The target is a transposase IS116/IS110/IS902 C-terminal domain-containing protein from unclassified Methylococcaceae.

Target sequence: MRKRIKQIDKEQENLMALSMKLIKANTEYLNAYENITSIKGLGQKSGIVLLYLFLRYPNASRQQITALTGLDPVQRESGTSLKHKTRMSKQGISLVRGLLYMPILSTVQHNDEMKRFYERLVESGKVKMSAQIAVMRKVVLLAHSLYKNNEKYDETKYLNFI

Starting minibinder: DEEEIEEIFKDLVEFLKDNGKDDEAKKLEKKFEKAKKIKNPSERKMDILLVLKSAQLAGLKVIIAFLK

Predicted starting complex, target first:
Amino acid sequence: MRKRIKQIDKEQENLMALSMKLIKANTEYLNAYENITSIKGLGQKSGIVLLYLFLRYPNASRQQITALTGLDPVQRESGTSLKHKTRMSKQGISLVRGLLYMPILSTVQHNDEMKRFYERLVESGKVKMSAQIAVMRKVVLLAHSLYKNNEKYDETKYLNFI
Amino acid sequence: DEEEIEEIFKDLVEFLKDNGKDDEAKKLEKKFEKAKKIKNPSERKMDILLVLKSAQLAGLKVIIAFLK
Repeated sequence: MRKRIKQIDKEQENLMALSMKLIKANTEYLNAYENITSIKGLGQKSGIVLLYLFLRYPNASRQQITALTGLDPVQRESGTSLKHKTRMSKQGISLVRGLLYMPILSTVQHNDEMKRFYERLVESGKVKMSAQIAVMRKVVLLAHSLYKNNEKYDETKYLNFI
Repeated sequence: DEEEIEEIFKDLVEFLKDNGKDDEAKKLEKKFEKAKKIKNPSERKMDILLVLKSAQLAGLKVIIAFLK
């Protein structure tokens, strides 16, 4: 059993290396990837997944990107359901939750602003899973902004946010 | 924690089905249901993890095909 997991982990590493080779060979992909991964604590896997999401849905609005994260915690935000979901939105929700949920834990650990945000939510009574989803939403929306504006992460904007 | 992993797995299966990987998704679903029935907790967790990682690998392959 442990040998099979080690084999799959090695295959994932190989696929991530191939993804980086493809990204580095394309100036547009590389520029976008570097903007996305300029977010402190955002790892390579998260960068590849978010790059795919933004390239796959280039005309997605901020509202559509929010919907793609599947992020509305089952809190009393009641009835603002995403009635305009498309096939695109459904596929994005599945991808983001399926491939980003685990890597986002590392971002919480290595980004002091995201860690403080997570901790405030847990202290206010949010369940840890809901707090992690809220961090994921914030990261995806930030990454989308950097992608659309062709910008690097600027920590001074986060200082004003506290 | 096993419930969180199952939710993540179901998201990956749906992504695979929406991207033309229906047969692979169905095989993964069968493996996941079989893994859930394992009595030994340590063995169950490892089998569930194996199936989840296999689904994540399949998802990365969809991404790579798009980047090409």

All structures and binding effects here are computed predictions, not measurements.

The first mutant has asparagine in place of Asp47, methionine in place of Leu60 and isoleucine in place of Phe66, all in binder helix 3. It is predicted to bind more loosely than the starting design, which remains the reference. Asn47 still touches target Met1, and Met60 trades target Gln12 for Met16, Lys45, Val49 and Leu99. Ile66 keeps target Tyr52 but loses Leu55 and Arg56, so the missing ring may be the cost.

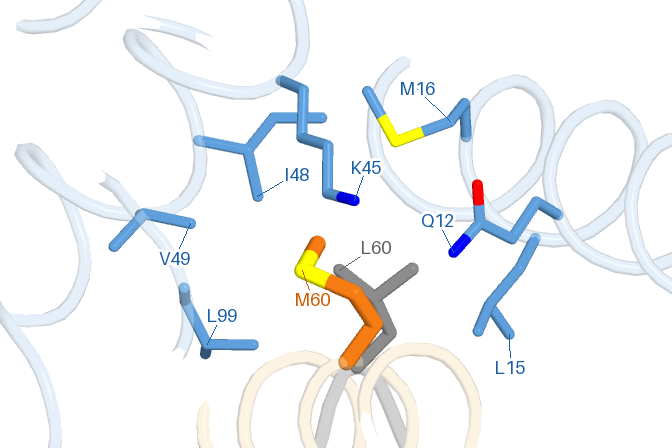
Methionine in place of Leu60 near target Gln12, Met16, Lys45, Val49 and Leu99, with the old side chain gray, the new one orange and target residues blue. The close-ups each come from a single predicted structure, whose polar contacts are dashed; a bond that most other predictions lack is treated as absent in the text.

Next come arginine in place of Glu14 in helix 1, methionine in place of Leu57 and serine in place of Leu67. The predicted verdict is a badly impaired binder. Met57 keeps leucine's partners, but Arg14 forfeits a salt bridge to target Lys90, and small, polar Ser67 leaves target Ser19, Leu22 and Tyr29 for Tyr52. Either loss could explain the drop.

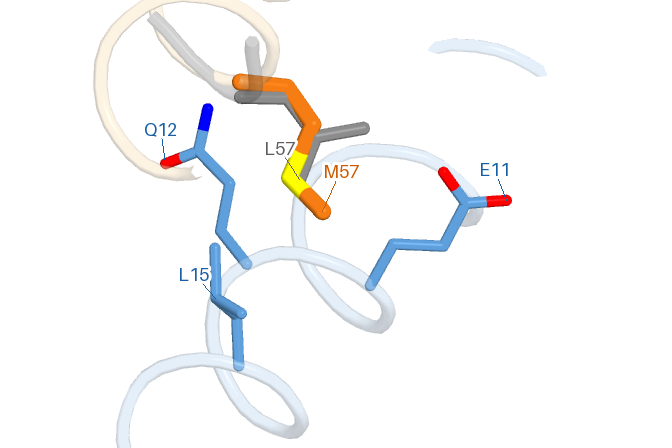
Methionine in place of Leu57, with target Glu11, Gln12 and Leu15.

With asparagine in place of Leu50, we'd expect binding on par with the reference. Asn50 holds target Ile5 and Ile8 while letting go of Met1 and Arg4, which suggests that a large hydrophobic side chain is optional here.

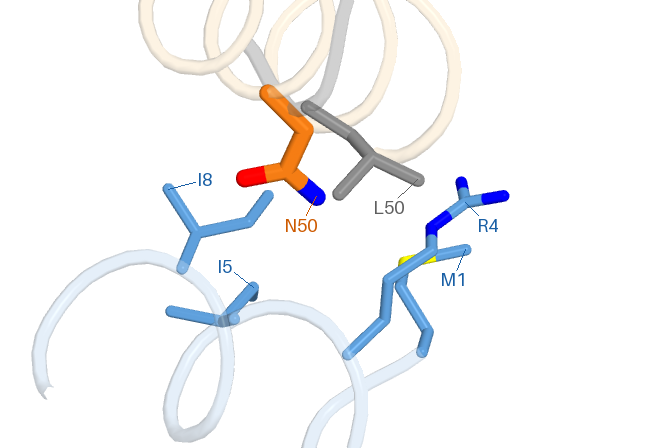
Asparagine in place of Leu50, with target Met1, Arg4, Ile5 and Ile8.

With lysine in place of Leu57, predicted binding improves, and this mutant becomes the reference. Leucine lay against target Glu11, Gln12 and Leu15. Lysine packs against Ile8, Glu11 and Leu15 and adds a salt bridge to Glu11. Its long carbon chain probably does leucine's job while its charged tip satisfies the acid.

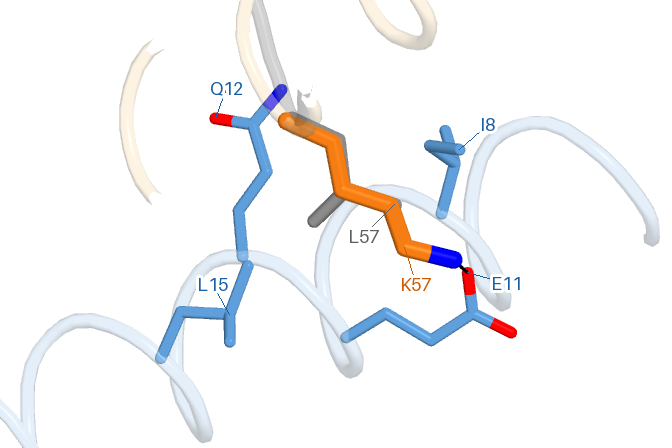
Lysine in place of Leu57, with target Ile8, Glu11, Gln12 and Leu15.

Swapped into the reference, glycine in place of Ile8 in helix 1 and tyrosine in place of Leu50 boost predicted binding, and both are carried forward. Gly8 only grazes target Gly98, where isoleucine rested on Gly98 and Tyr101. Tyr50 covers target Arg4, Ile5 and Ile8 as leucine did, and binder Asp47 gains a salt bridge to Arg4. A broader ring or a less crowded helix 1 might help, but the two effects cannot be separated.

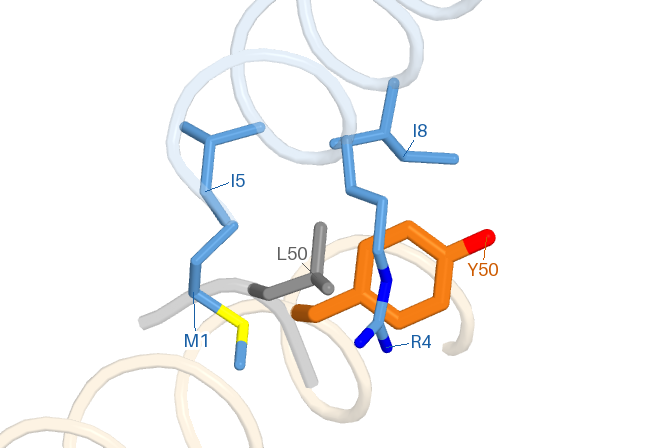
Tyrosine in place of Leu50, with target Met1, Arg4, Ile5 and Ile8.

Asparagine in place of Leu12, in helix 1, gives a binder predicted to match the reference. It keeps the contact with target Gly98 and adds a hydrogen bond to that residue's backbone, perhaps just repaying the cost of burying a polar group.

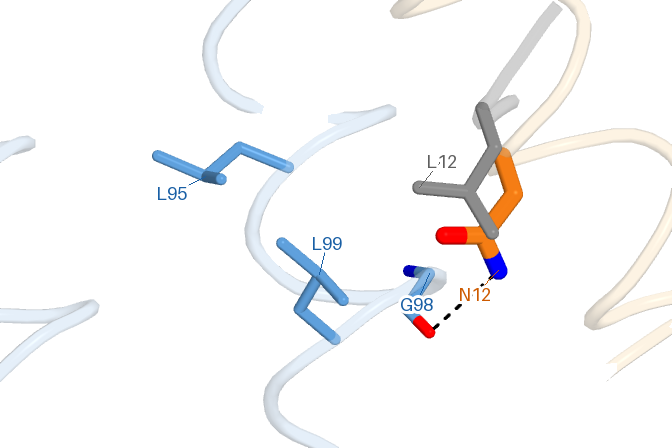
Asparagine in place of Leu12, with target Leu95, Gly98 and Leu99.

For glycine in place of Asp11 with phenylalanine in place of Leu67, the computed verdict is an equivalent binder. Gly11 gives up a salt bridge to target Arg97. Phe67 loses target Ser19, retains Leu22, Ile23 and Tyr29, and extends to Ile48, Leu51 and Tyr52. The changes may offset each other, or both may matter little.

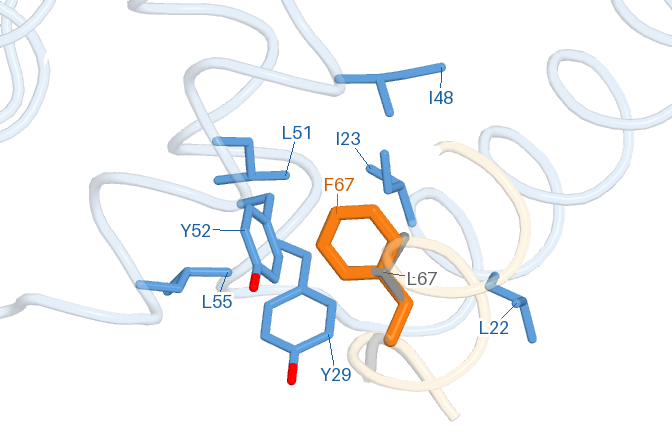
Phenylalanine in place of Leu67, with target Leu22, Ile23, Tyr29, Ile48, Leu51 and Tyr52.

With methionine in place of Glu7, in helix 1, expected binding is level with the reference's. A salt bridge to target Lys83 gives way to packing against Arg97 and Met129, apparently an even trade.

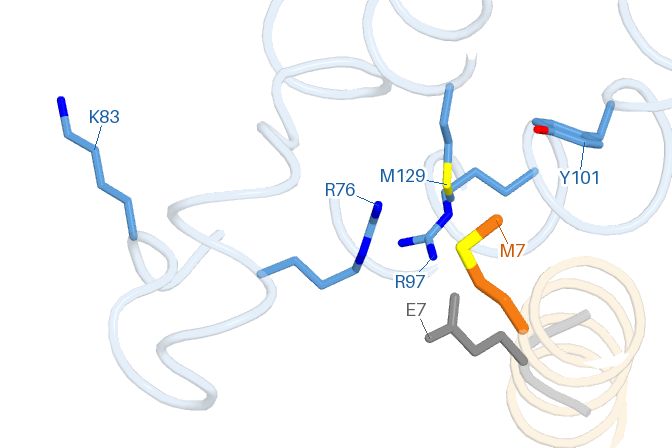
Methionine in place of Glu7, with target Lys83, Arg97 and Met129.

With arginine in place of Asp47 and histidine in place of Tyr50, predicted binding persists about unchanged. Arg47 touches target Met1 and sets a like charge beside Arg4, where aspartate made a salt bridge. His50 keeps tyrosine's partners and adds Met1. The bridge to Arg4 seems dispensable.

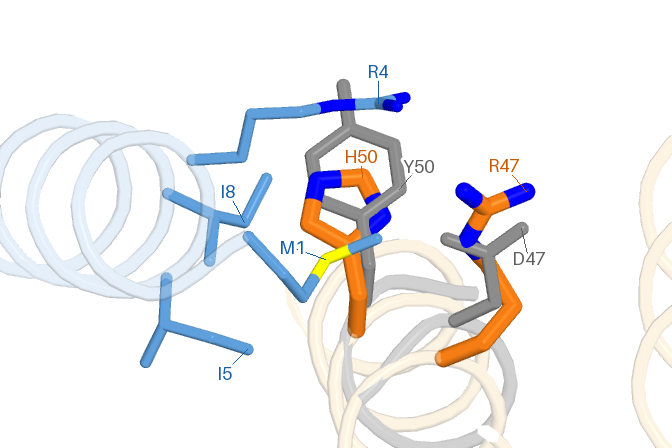
Histidine in place of Tyr50 and arginine in place of Asp47, with target Met1, Arg4, Ile5 and Ile8.

Swapped into the reference, tyrosine in place of Leu12 impairs modelled binding. Leucine touched target Gly98, whereas tyrosine packs against both Gly98 and Leu99 and hydrogen bonds to their backbone. These added contacts do not explain the loss. Since leucine and asparagine are both tolerated, the ring may be too bulky.

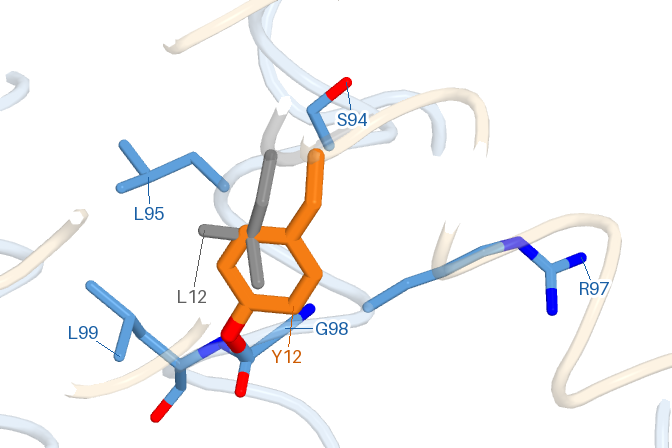
Tyrosine in place of Leu12, with target Leu95, Gly98 and Leu99.

A mutant with arginine in place of Lys10 and tyrosine in place of Lys61 is predicted to bind about as tightly as the reference. Neither residue at position 10 has a lasting contact with the target, and Tyr61 leans on target Leu15 as lysine did.

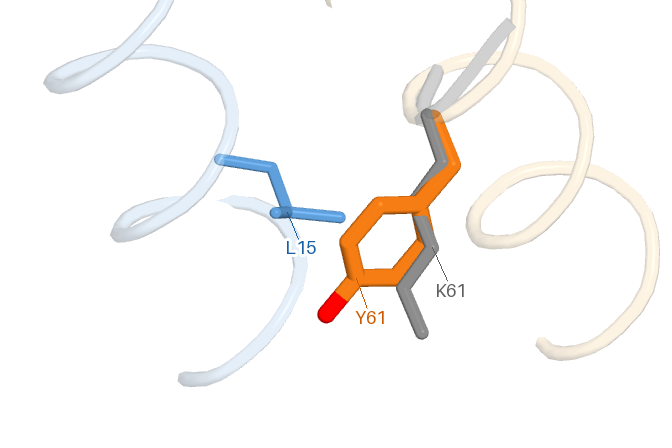
Tyrosine in place of Lys61, with target Leu15.

For alanine in place of Lys10 with arginine in place of Phe15, both in helix 1, the modelled verdict is a severely impaired binder. Position 10 still has no stable partner, making position 15 the likelier cause. Phenylalanine sat against target Tyr52 and Leu95, while arginine loses Tyr52 and hydrogen bonds to Ser94. A charged group is probably a poor substitute for a ring on this hydrophobic patch.

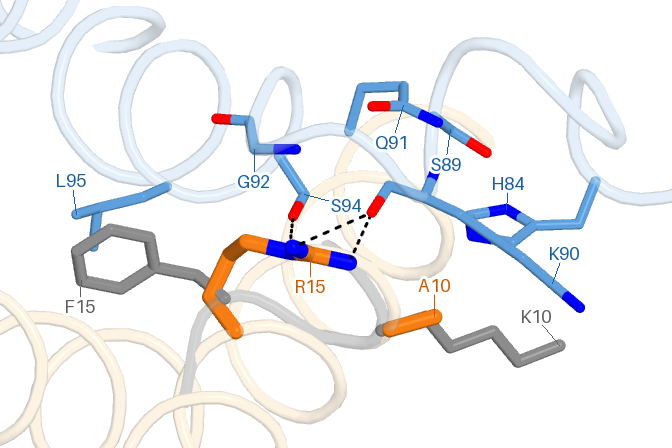
Arginine in place of Phe15 and alanine in place of Lys10, with target Gln91, Ser94 and Leu95.

With leucine in place of Asp18 and asparagine in place of Asp47, we'd expect binding comparable to the reference's. Leu18, in helix 1, settles against target Gln91, which aspartate only brushed. Asn47 exchanges the salt bridge with target Arg4 for contact with Met1.

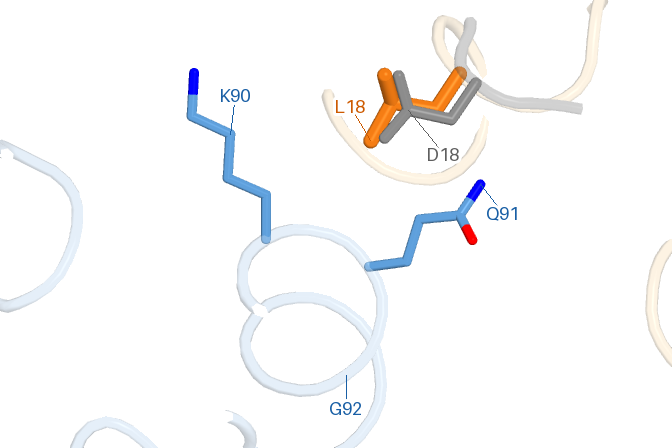
Leucine in place of Asp18, with target Lys90, Gln91 and Gly92.

With glycine in place of Asp11, asparagine in place of Leu12 and leucine in place of Asp18, predicted binding improves, and this becomes the reference. Gly11 drops the bridge to target Arg97, but binder Glu7 forms one. Asn12 again bonds to the backbone of target Gly98. Leu18 packs against target Lys90 and Gln91, with backbone hydrogen bonds to Arg87 and Gln91, and binder Asn19 also bonds to Gln91. Each change appeared earlier in a neutral mutant, so together they may let helix 1 seat better.

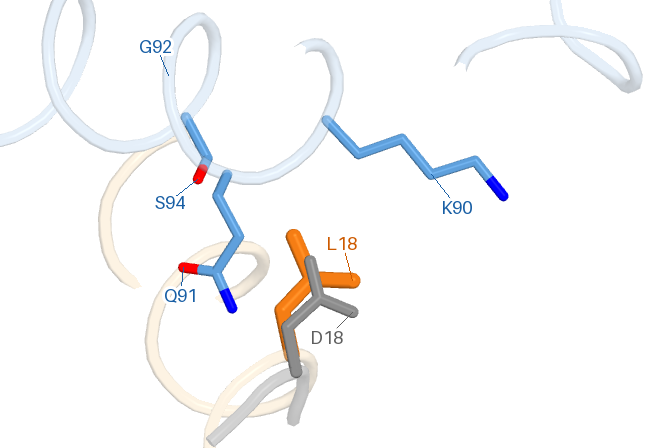
Leucine in place of Asp18, with target Lys90, Gln91, Gly92 and Ser94.

Swapped into this reference, threonine in place of Lys57 and lysine in place of Ile63 sharply reduce predicted binding. Thr57 hydrogen bonds to target Gln12 but loses Ile8, Leu15 and the salt bridge to Glu11, although binder Lys61 picks up that acid. Lys63, also in helix 3, leaves target Val49 and brings a charge against Tyr52 and Leu99. Both changes plausibly disrupt hydrophobic packing.

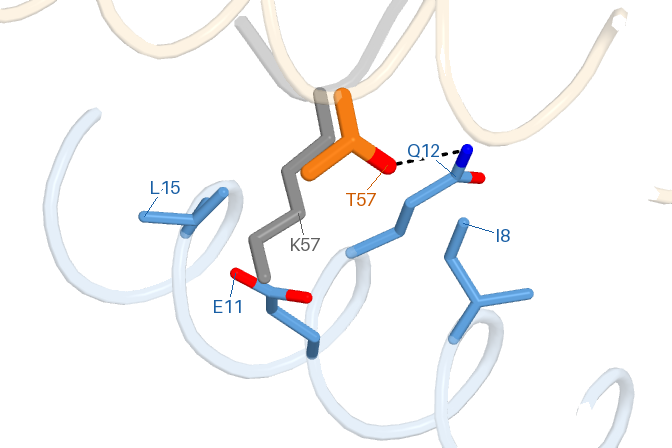
Threonine in place of Lys57, with target Ile8, Glu11, Gln12 and Leu15.

Tyrosine in place of Gly11 is predicted to leave the binder on par with the reference. Where glycine hardly met the target, the ring rests on Ile93, Ser94 and Arg97 and hydrogen bonds to Arg97. Binder Glu7 loses its bridge to that arginine, possibly cancelling the gain.

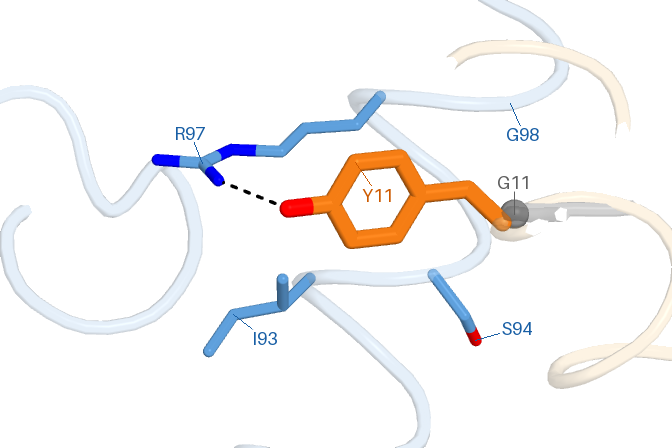
Tyrosine in place of Gly11, with target Ile93, Ser94, Arg97 and Gly98.

For valine in place of Lys53 with proline in place of Phe66, the predicted verdict is a far weaker binder, in a different pose. Lys53 lay along target Ile5 and Ile8 and made a salt bridge to Asp9, whereas Val53 meets Leu95. Pro66 retains none of phenylalanine's contacts and may distort helix 3. Either change could have dislodged the binder.

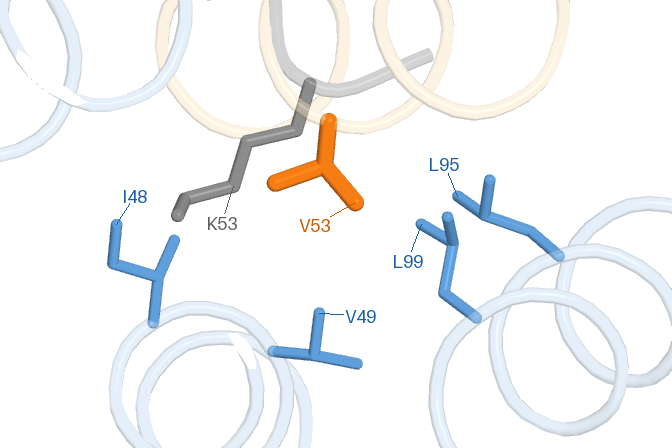
Valine in place of Lys53, with the old binder laid onto the new pose and target Ile48, Val49, Leu95 and Leu99.

With methionine in place of Leu67, we'd expect binding similar to the reference's. It keeps target Leu22, Ile23 and Tyr29 and swaps Ser19 for Leu51 and Tyr52. This site seems to accept various large hydrophobic side chains.

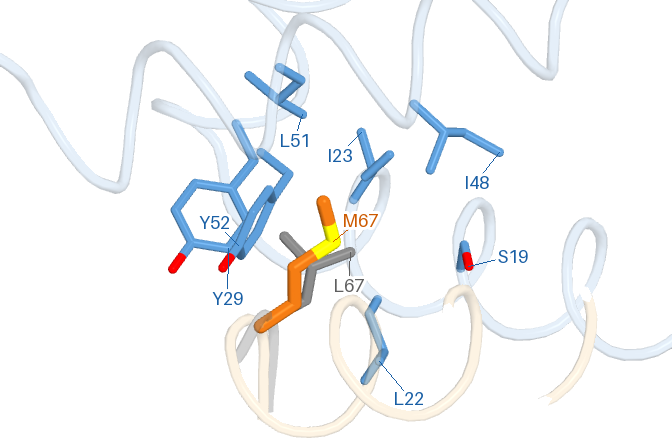
Methionine in place of Leu67, with target Ser19, Leu22, Ile23, Tyr29, Leu51 and Tyr52.

The best design carries Gly8, Gly11, Asn12, Leu18, Tyr50 and Lys57. It is predicted to bind far better than the start, with a confidently modelled interface.

Final sequence: DEEEIEEGFKGNVEFLKLNGKDDEAKKLEKKFEKAKKIKNPSERKMDILYVLKSAQKAGLKVIIAFLK

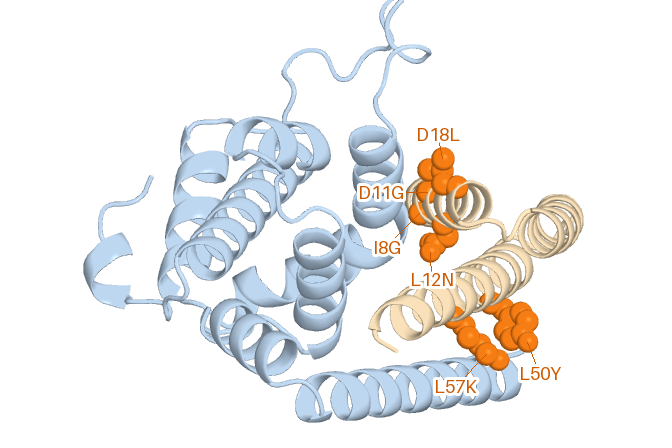
The final complex, with the target pale blue, the binder pale orange and the side chains that differ from the start as orange spheres.

Against this target, the predictions favor hydrophobic side chains at binder positions 15, 63, 66 and 67: phenylalanine on target Tyr52 and Leu95, isoleucine on Val49 and Tyr52, phenylalanine on Tyr52, Leu55 and Arg56, and leucine or a similarly large residue on Leu22, Ile23 and Tyr29. They also favor lysines at binder positions 53 and 57, which pack along the target's first helix and pair with its Asp9 and Glu11. Lys57 has the most direct support, since it helps as a lone change.

In binder helix 1, Gly11, Asn12 and Leu18 are favored as a set, and Gly8 comes paired with Tyr50 in helix 3. Binder positions 7, 10, 47, 50 and 61 appear tolerant. The predictions argue against a bulky ring at 12 and, from mutants with several changes, against positive charge at 14, 15 or 63, short side chains at 53, 57 or 67, and loss of the ring at 66.